The target is a YciI family protein from Alphaproteobacteria, possibly a single domain of it.

Target sequence: MFIILLKFADKAKAPSLMAGHNTWLQRGFEEGLLLLAGTVKPAAGGALIAHGATREAIEAFVAHDPFVAEGVVTAEILDITPARTDTRLAFLKD

Starting nanobody (VHH), numbered sequentially rather than by an antibody scheme: QVQLQESGGGLVQAGGSLRLSCAASGSIFSATIMGWYRQAPGKQREFVAISVGGTTGYAGSVKGRFTISRDNAKNTVYLQMNSLEPEDTAVYYCNVFRRGRHYWGQGTQVTVSA

A model of the two together, with the target as the first chain:
Amino acid sequence: MFIILLKFADKAKAPSLMAGHNTWLQRGFEEGLLLLAGTVKPAAGGALIAHGATREAIEAFVAHDPFVAEGVVTAEILDITPARTDTRLAFLKD
Amino acid sequence: QVQLQESGGGLVQAGGSLRLSCAASGSIFSATIMGWYRQAPGKQREFVAISVGGTTGYAGSVKGRFTISRDNAKNTVYLQMNSLEPEDTAVYYCNVFRRGRHYWGQGTQVTVSA
């Protein structure tokens, strides 16, 4: 599984790219790649949880985000091997 | 459901070129994650190239020599392989990620002789 941290770098570009960013998020959920997207407090930024794809697929997917491509955010990708989960999330160990 | 058919493999001399094709059946989109992986005998399957829309990525060992491209109207992804080396010898697999699943082709053999 992957945790993806999107940290603002050039927040001023965000309004003009927001529609493309939201389309990118929707595509990630439709394809079953993304499990969660949310806002990181207090620093303001985004966090995503992804599962099931190869590392290289995740890297290319993240690079395709208009926010990443145009420098609105930088991305940090954490590759996690789940050791313990709640029963509702047991599929993450697959 | 997605079914994949690779073609274009074969025997080539070092320094030569090949173009692999992968035809996908079923619906794919321009932002669908599609890629190429390879497996040499006795080794693990390794990443070669990936495409998400117009965004591409390459393994370091093939960067500058291989080019991934797509024809979304034909549901087809390509791998142009130039300046081939004997270490590029492998079975090449097409991959699509759709709705939480990986779909793999049967593979096409590429053999590069010295």
């Amino acid at each position: 599984m992957f945790i993806i941290l999107l940290k603002f770098a050039d927040k001023a570009k965000a309004p003009s790219l927001m529609a493309g960013h939201n389309t990118w998020l929707q595509r990630g959920f439709e394809e079953g790649l993304l499990l969660l997207a949310g806002t990181v407090k207090p620093a303001a930024g985004g966090a995503l949880i992804a599962h099931g794809a190869t590392r290289e697929a995740i890297e290319a997917f993240v690079a395709h985000d208009p926010f990443v491509a145009e420098g609105v955010v930088t991305a940090e990708i954490l590759d996690i091997t789940p050791a313990r989960t709640d029963t509702r999330l047991a599929f993450l160990k697959d | 459901q997605v079914q994949l058919q690779e073609s274009g493999g074969g025997l080539v001399q070092a320094g030569g070129s090949l173009r692999l094709s992968c035809a996908a059946s079923g619906s794919i989109f321009s932002a669908t994650i599609m890629g190429w992986y390879r497996q040499a005998p006795g080794k693990q399957r390794e990443f070669v190239a990936i495409s998400v829309g117009g965004t591409t990525g390459y393994a370091g060992s093939v960067k500058g020599r291989f080019t991934i491209s797509r024809d979304n109207a034909k549901n087809t992804v390509y791998l142009q392989m130039n300046s081939l080396e004997p270490e590029d010898t492998a079975v090449y697999y097409c991959n699509v990620f759709r709705r939480g699943r990986h779909y793999w082709g049967q593979g096409t053999q590429v053999t590069v002789s010295a």

Every structure and every effect on binding described here is computed, not measured.

## Variant 1

Q: Does V52I+R98S hurt or help the nanobody's predicted binding?

A: It helps, and this variant becomes the template, the best design so far, on which further substitutions are made. In CDR2, Ile52 keeps valine's contacts with target Ala60 and His64 and also reaches Phe61, so the extra carbon may fill this helix surface better. In CDR3, Ser98 replaces arginine's salt bridge to target Glu31 with a hydrogen bond. Glu31 also gains a bond from binder Thr32 and loses one from binder Arg99. Neither substitution can be credited alone.

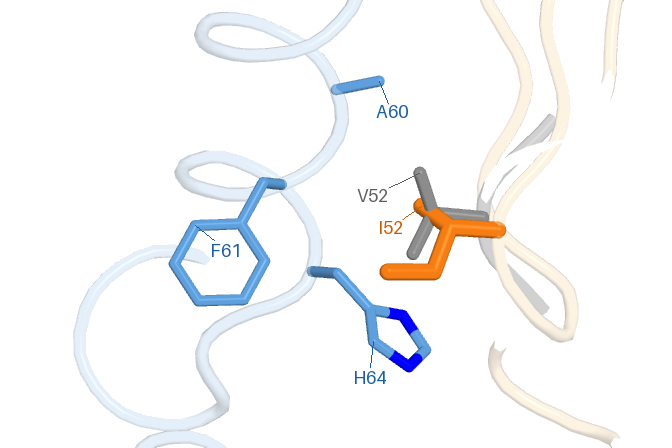
V52I beside target Ala60, Phe61 and His64, with the old side chain gray, the new one orange and target residues blue. These views use one predicted model apiece and draw its polar contacts as dashes; the description keeps to bonds found in a majority of the models.

## Variant 2

Q: Could you say whether F97V+S98H is a favourable change?

A: It is predicted to be strongly unfavourable, and the template stays. Binder Phe97 lies across target loop residues Gly32, Leu33, Gly52 and Ala53, while Ser98 bonds to target Glu31. The variant cannot be placed reliably, so its contacts are unknown. Valine is probably too short to span both loops as the ring does.

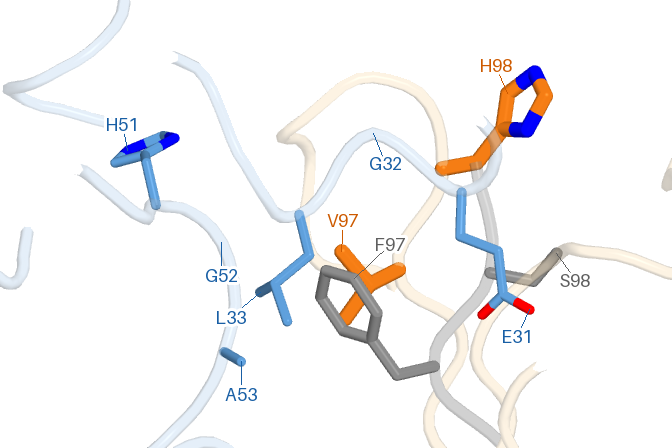
F97V+S98H near target Glu31 to Leu33 and His51 to Ala53.

## Variant 3

Q: What is the verdict on T32V+R99P: tighter, looser or the same?

A: Much looser, by prediction. In the template, target Glu31 bonds to the binder's Thr32 in CDR1 and to its Arg99 backbone. Valine lacks threonine's hydroxyl, and proline has no backbone NH and restricts the loop's shape. Either could undo the hold on Glu31, though there is no dependable model of the variant to show it.

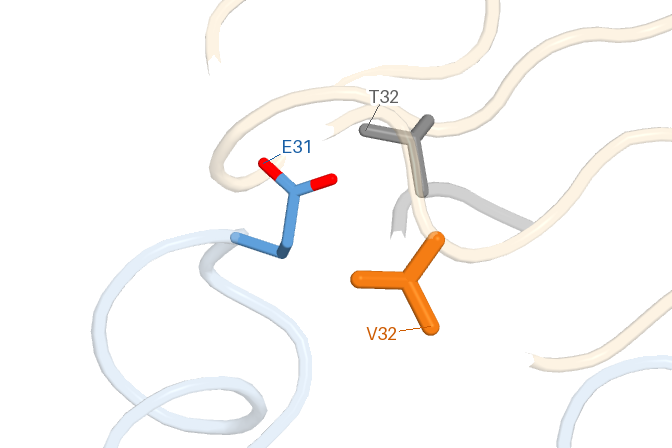
T32V beside target Glu31, laid onto the template's pose.

## Variant 4

Q: Does G54D+H102N help or hurt?

A: Neither: computed binding is about the same, and the pair is not kept. Binder position 54 only grazes target His64, as glycine or aspartate. Binder His102 rests against target Ala53 and Thr54 and bonds to the Thr54 backbone, whereas Asn102 bonds to the Gly52 backbone. A smaller polar residue seems able to serve on this loop.

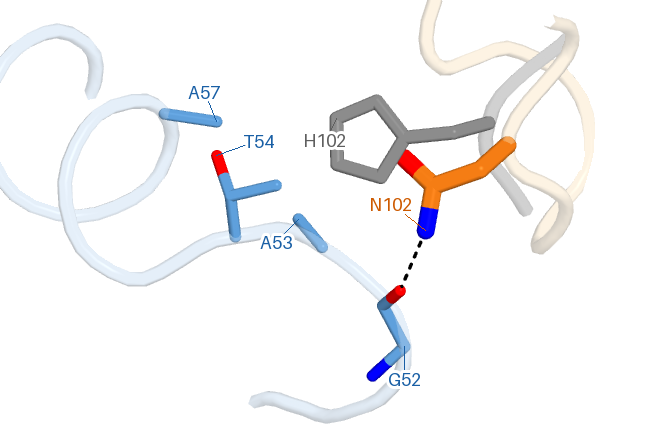
H102N with target Gly52, Ala53, Thr54 and Ala57.

## Variant 5

Q: Would F97Y+R101K be favourable for binding?

A: No, the prediction is far worse, with no trustworthy bound structure. Binder Arg101 hardly meets target Gly52, so suspicion falls on position 97. Tyrosine adds a hydroxyl to a ring set against target Gly32, Leu33, Gly52 and Ala53, where it may find neither room nor a partner. The lysine could still contribute.

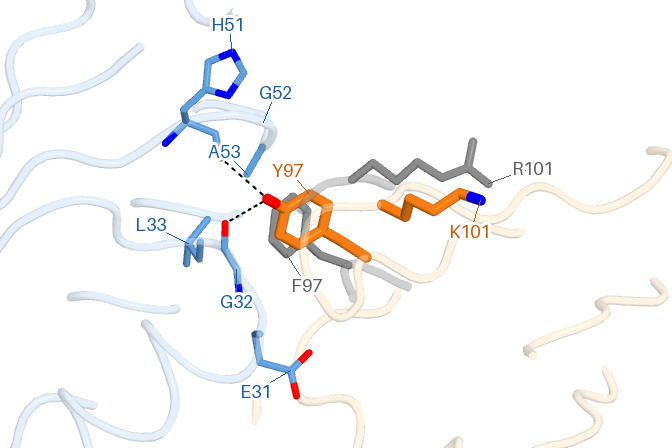
F97Y+R101K near target Glu31 to Leu33 and His51 to Ala53.

## Variant 6

Q: Is binding tighter, looser or the same with T55Y+G100L?

A: It is predicted to be much looser. Binder Thr55 touches target Ala63 and His64 and hydrogen-bonds to the latter, while Gly100 bonds backbone to backbone with target Glu31. The variant's placement is uncertain. Tyrosine may be too long to reproduce threonine's bond, and leucine may disfavour a loop shape that glycine allows.

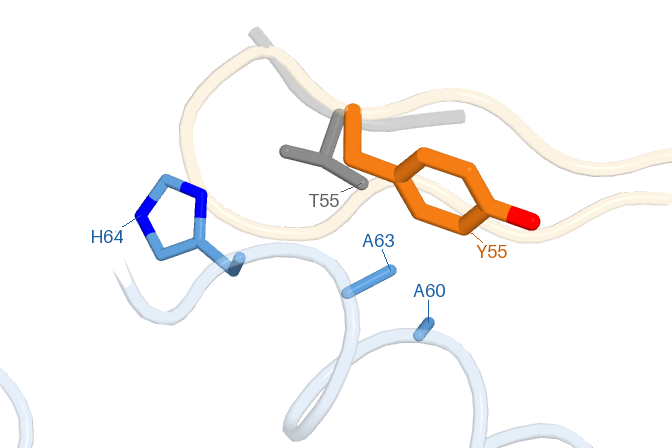
T55Y on the template's pose, with target Ala60, Ala63 and His64.

## Variant 7

Q: Does I50M+H102T hurt or help?

A: It hurts predicted binding badly, and no convincing complex emerges. In the template, Ile50 covers target Ala57 and Ala60, and His102 meets target Ala53 and Thr54. Long, flexible methionine may fit the alanine surface less well than isoleucine, and threonine may not replace histidine's contacts. The two effects cannot be separated.

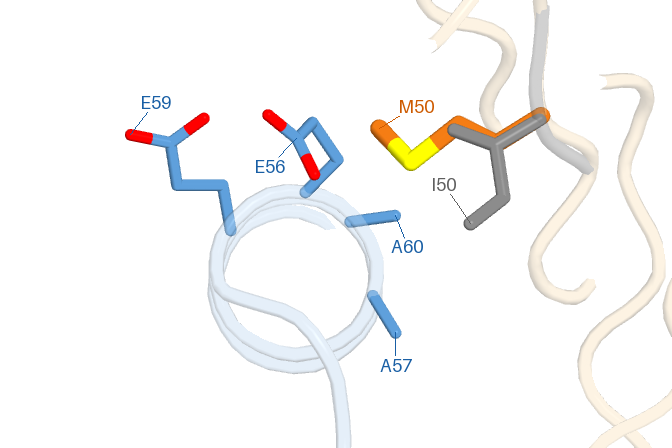
I50M on the template's pose, with target Glu56, Ala57, Glu59 and Ala60.

## Variant 8

Q: May I ask whether I52N+T55L is favourable?

A: No, it is computed to be very unfavourable. Binder Ile52 and Thr55 together cover target Ala60, Phe61, Ala63 and His64. Asparagine brings a polar amide to a largely nonpolar patch, and leucine removes a hydroxyl able to bond with His64. Both are plausible costs, but the new contacts cannot be modelled with confidence.

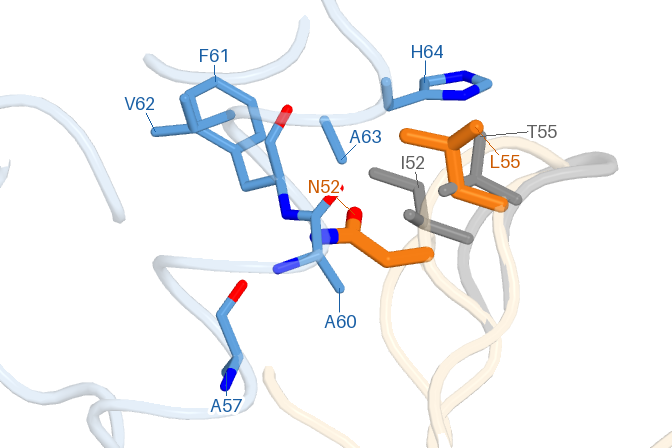
I52N+T55L on the template's pose, with target Ala57 and Ala60 to His64.

## Variant 9

Q: What is the verdict on N95Y: tighter, looser or the same?

A: Tighter, by prediction, and Tyr95 joins Ile52 and Ser98 in the template. Binder Asn95, at the base of CDR3, makes no lasting contact. Tyrosine lies against target Thr54 and Ala57 and hydrogen-bonds to the Thr54 backbone. The gain belongs to this single substitution, probably because the ring fills unused space while carrying a hydroxyl to a partner.

Its neighbours adjust too. Binder Tyr37 gains a bond to target Glu56, Trp104 settles against target Thr54, and His102 moves its bond from the target's Thr54 backbone to that of Gly52.

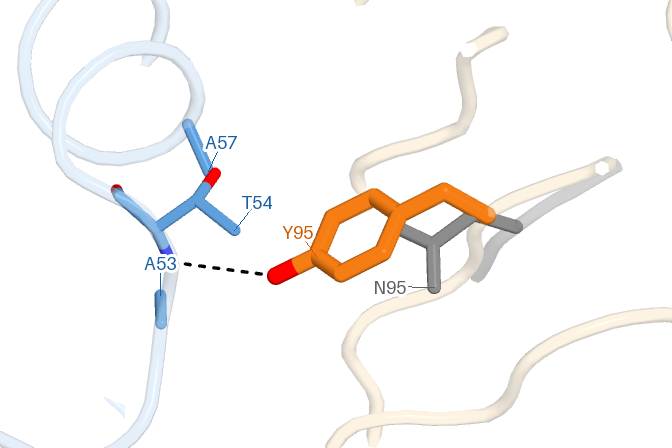
N95Y with target Ala53, Thr54 and Ala57.

## Variant 10

Q: Does I50L+I52S help or hurt?

A: It greatly hurts modelled binding. Binder position 50 shifts from target Ala57 and Ala60 to Glu56 and Ala57. Ser52 only brushes target Ala60 and Phe61 and gives up isoleucine's contacts with His64, while binder Thr55 loses target Ala63. CDR2 thus covers less of the helix, which likely accounts for the drop.

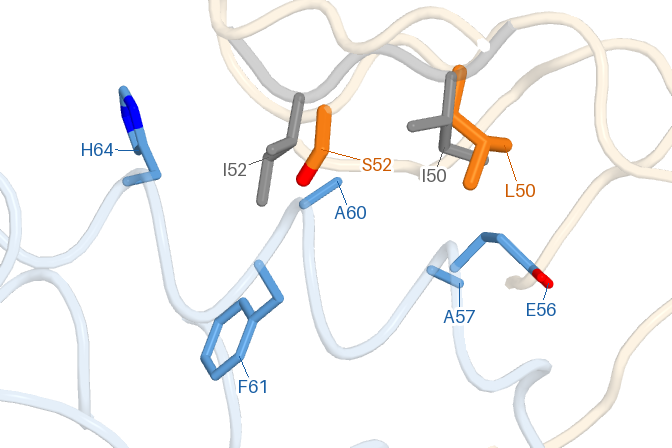
I50L+I52S with target Glu56, Ala57, Ala60, Phe61 and His64.

## Variant 11

Q: Could you say whether I52T+H102L is favourable?

A: It is predicted to be highly unfavourable, and how it would sit on the target is unclear. Threonine is smaller and more polar than Ile52, so it may cover target Ala60, Phe61 and His64 poorly. Binder His102 bonds to the target's Gly52 backbone, which a leucine side chain cannot do. Either loss could matter.

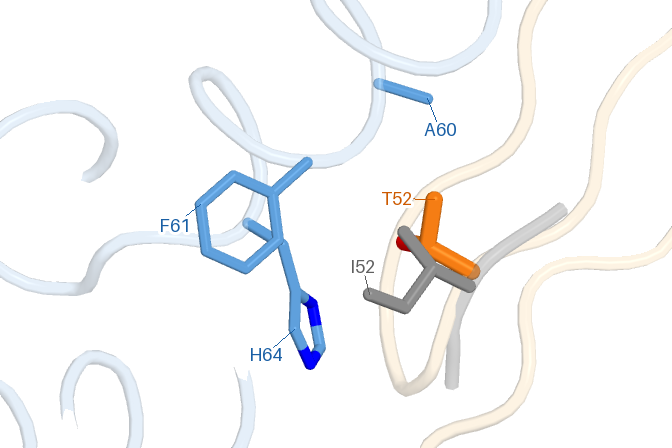
I52T on the template's pose, with target Ala60, Phe61 and His64.

## Variant 12

Q: Tighter, looser or the same with I50L+S98Q?

A: Far looser, according to the prediction. Leu50 again trades target Ala60 for Glu56. Gln98 scarcely reaches target Glu31, to which serine bonds, and binder Trp104 comes away from target Thr54. The repeated shift suggests that side-chain branching matters at position 50, although leucine is paired with another substitution both times.

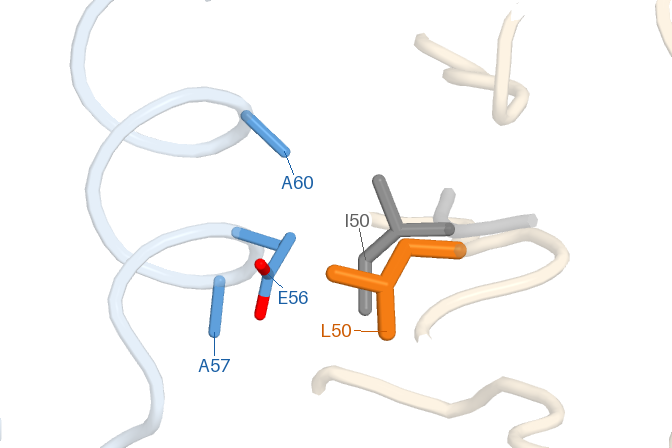
I50L with target Glu56, Ala57 and Ala60.

## Variant 13

Q: Does I52Y+S98H hurt or help?

A: Neither: predicted binding is about level, and the template stays. Tyr52 still covers target Ala60, Phe61 and His64, though its backbone no longer bonds to His64. His98 only skims target Glu31, losing serine's bond. Binder Ile50 gains contact with target Glu56, and Tyr95 loses target Ala57.

Position 52 apparently has room for a ring. Since His98 is tolerated here, F97V also looks the likelier cause of the drop in variant 2.

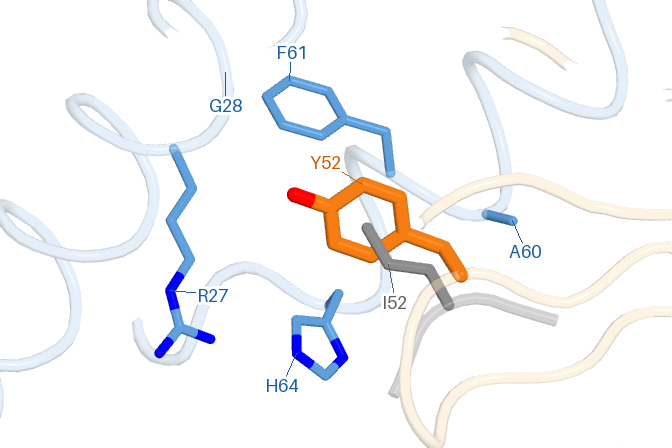
I52Y with target Arg27, Gly28, Ala60, Phe61 and His64.

## Variant 14

Q: Would S30R+F97L be a favourable change?

A: No, it is computed to be far worse, leaving the bound arrangement unresolved. Binder Ser30 has no consistent target contact, whereas Phe97 bridges target Gly32, Leu33, Gly52 and Ala53. Leucine is hydrophobic but lacks the flat face that probably suits these glycine-containing loops. An effect of the arginine cannot be excluded.

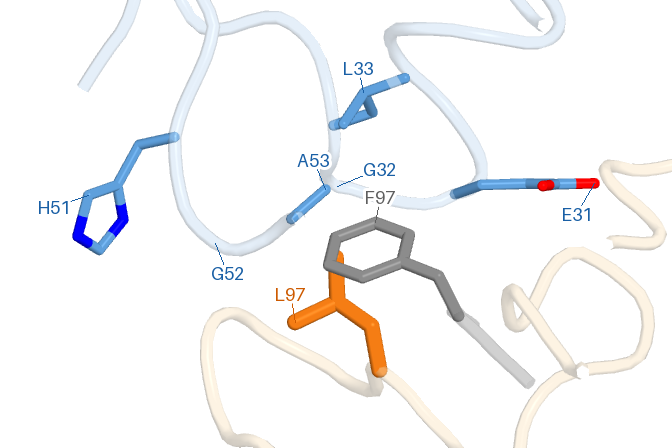
F97L near target Glu31 to Leu33 and His51 to Ala53.

## Variant 15

Q: What is the verdict on I50N?

A: Predicted binding is much looser, and here position 50 alone is responsible. Ile50 sits on target Ala57 and Ala60, whose methyl groups offer an amide no hydrogen bonds. No reliable complex is obtained, but asparagine would presumably shed water at a cost while giving up nonpolar contact.

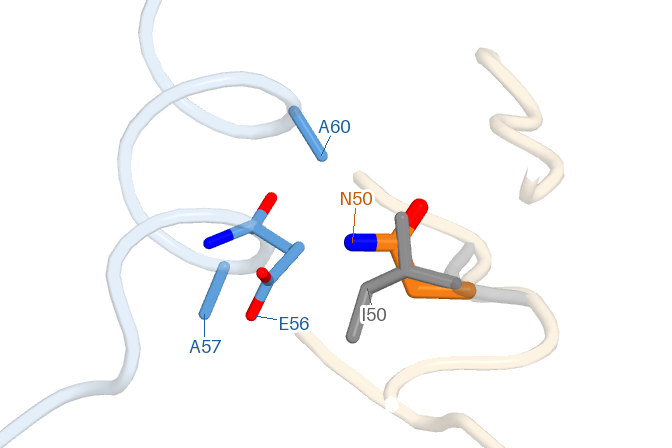
I50N on the template's pose, with target Glu56, Ala57 and Ala60.

## Variant 16

Q: Does S98R+H102S help or hurt?

A: It helps predicted binding, and both substitutions enter the template. Restoring Arg98 turns serine's hydrogen bond with target Glu31 into a salt bridge. Ser102 keeps histidine's bond to the target's Gly52 backbone with a smaller side chain. The charge pair is a plausible source of the gain, though it is not isolated. The improvement in variant 1 therefore need not mean that removing arginine is useful.

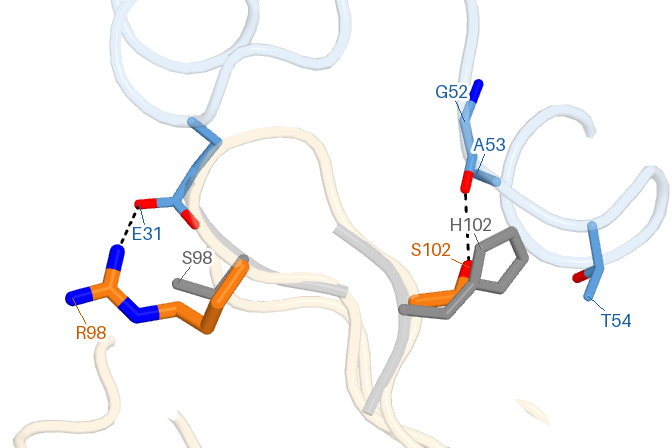
S98R+H102S with target Glu31, Gly52, Ala53 and Thr54.

## Variant 17

Q: Could you say whether Y95K+R101K is favourable?

A: It is strongly unfavourable in the prediction and is not kept. Binder Tyr95 touches target Thr54 and Ala57 and bonds to the Thr54 backbone, while Arg101 makes only marginal contact with target Gly52. The new contacts are uncertain, but flexible, charged lysine seems a poor replacement for the ring. R101K appears in two poor variants, however, and may not be harmless.

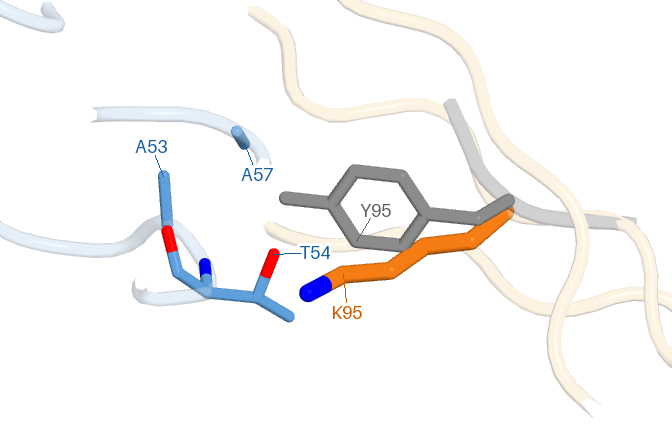
Y95K on the template's pose, with target Ala53, Thr54 and Ala57.

## The best design

Variant 16 is the best overall, with a confidently modelled interface and far better predicted binding than the start. It carries V52I+N95Y+H102S, with position 98 back at its original arginine.

Final sequence: QVQLQESGGGLVQAGGSLRLSCAASGSIFSATIMGWYRQAPGKQREFVAISIGGTTGYAGSVKGRFTISRDNAKNTVYLQMNSLEPEDTAVYYCYVFRRGRSYWGQGTQVTVSA

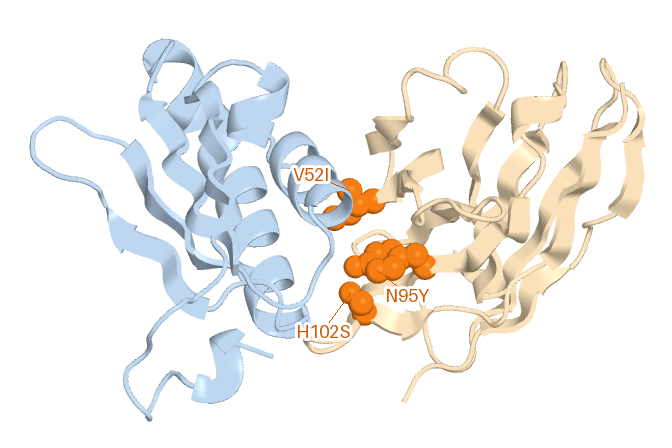
The final complex, with the target pale blue, the binder pale orange and side chains that differ from the start as orange spheres.

## What this target wants

Along the target helix from Glu56 to His64, the predictions favour closely fitted nonpolar side chains. Binder position 50 does best as isoleucine, on target Ala57 and Ala60. Position 52 favours enough bulk to reach target Phe61, as isoleucine or perhaps tyrosine, and Thr55 adds a bond to target His64. Binder Ile33, Tyr37, Phe47 and Trp104 supply further contacts around target Thr54 to Ala57, but are never varied.

On the target's loops, the predictions favour two binder rings: Phe97 across target Gly32, Leu33, Gly52 and Ala53, and Tyr95 at target Thr54, the only gain traced to a single substitution. Target Glu31 is best met by binder Arg98 and by backbone bonds from Arg99 and Gly100. Binder position 102 accepts serine, histidine or asparagine, each able to bond to the target's Gly52 backbone.

The clearest thing to avoid is asparagine at binder position 50. With less certainty, because the evidence comes from pairs, the predictions also disfavour leucine or methionine there, small polar residues at 52, bulky ones at 55 or 100, valine at 32, lysine at 95, proline at 99, and even conservative replacements of Phe97.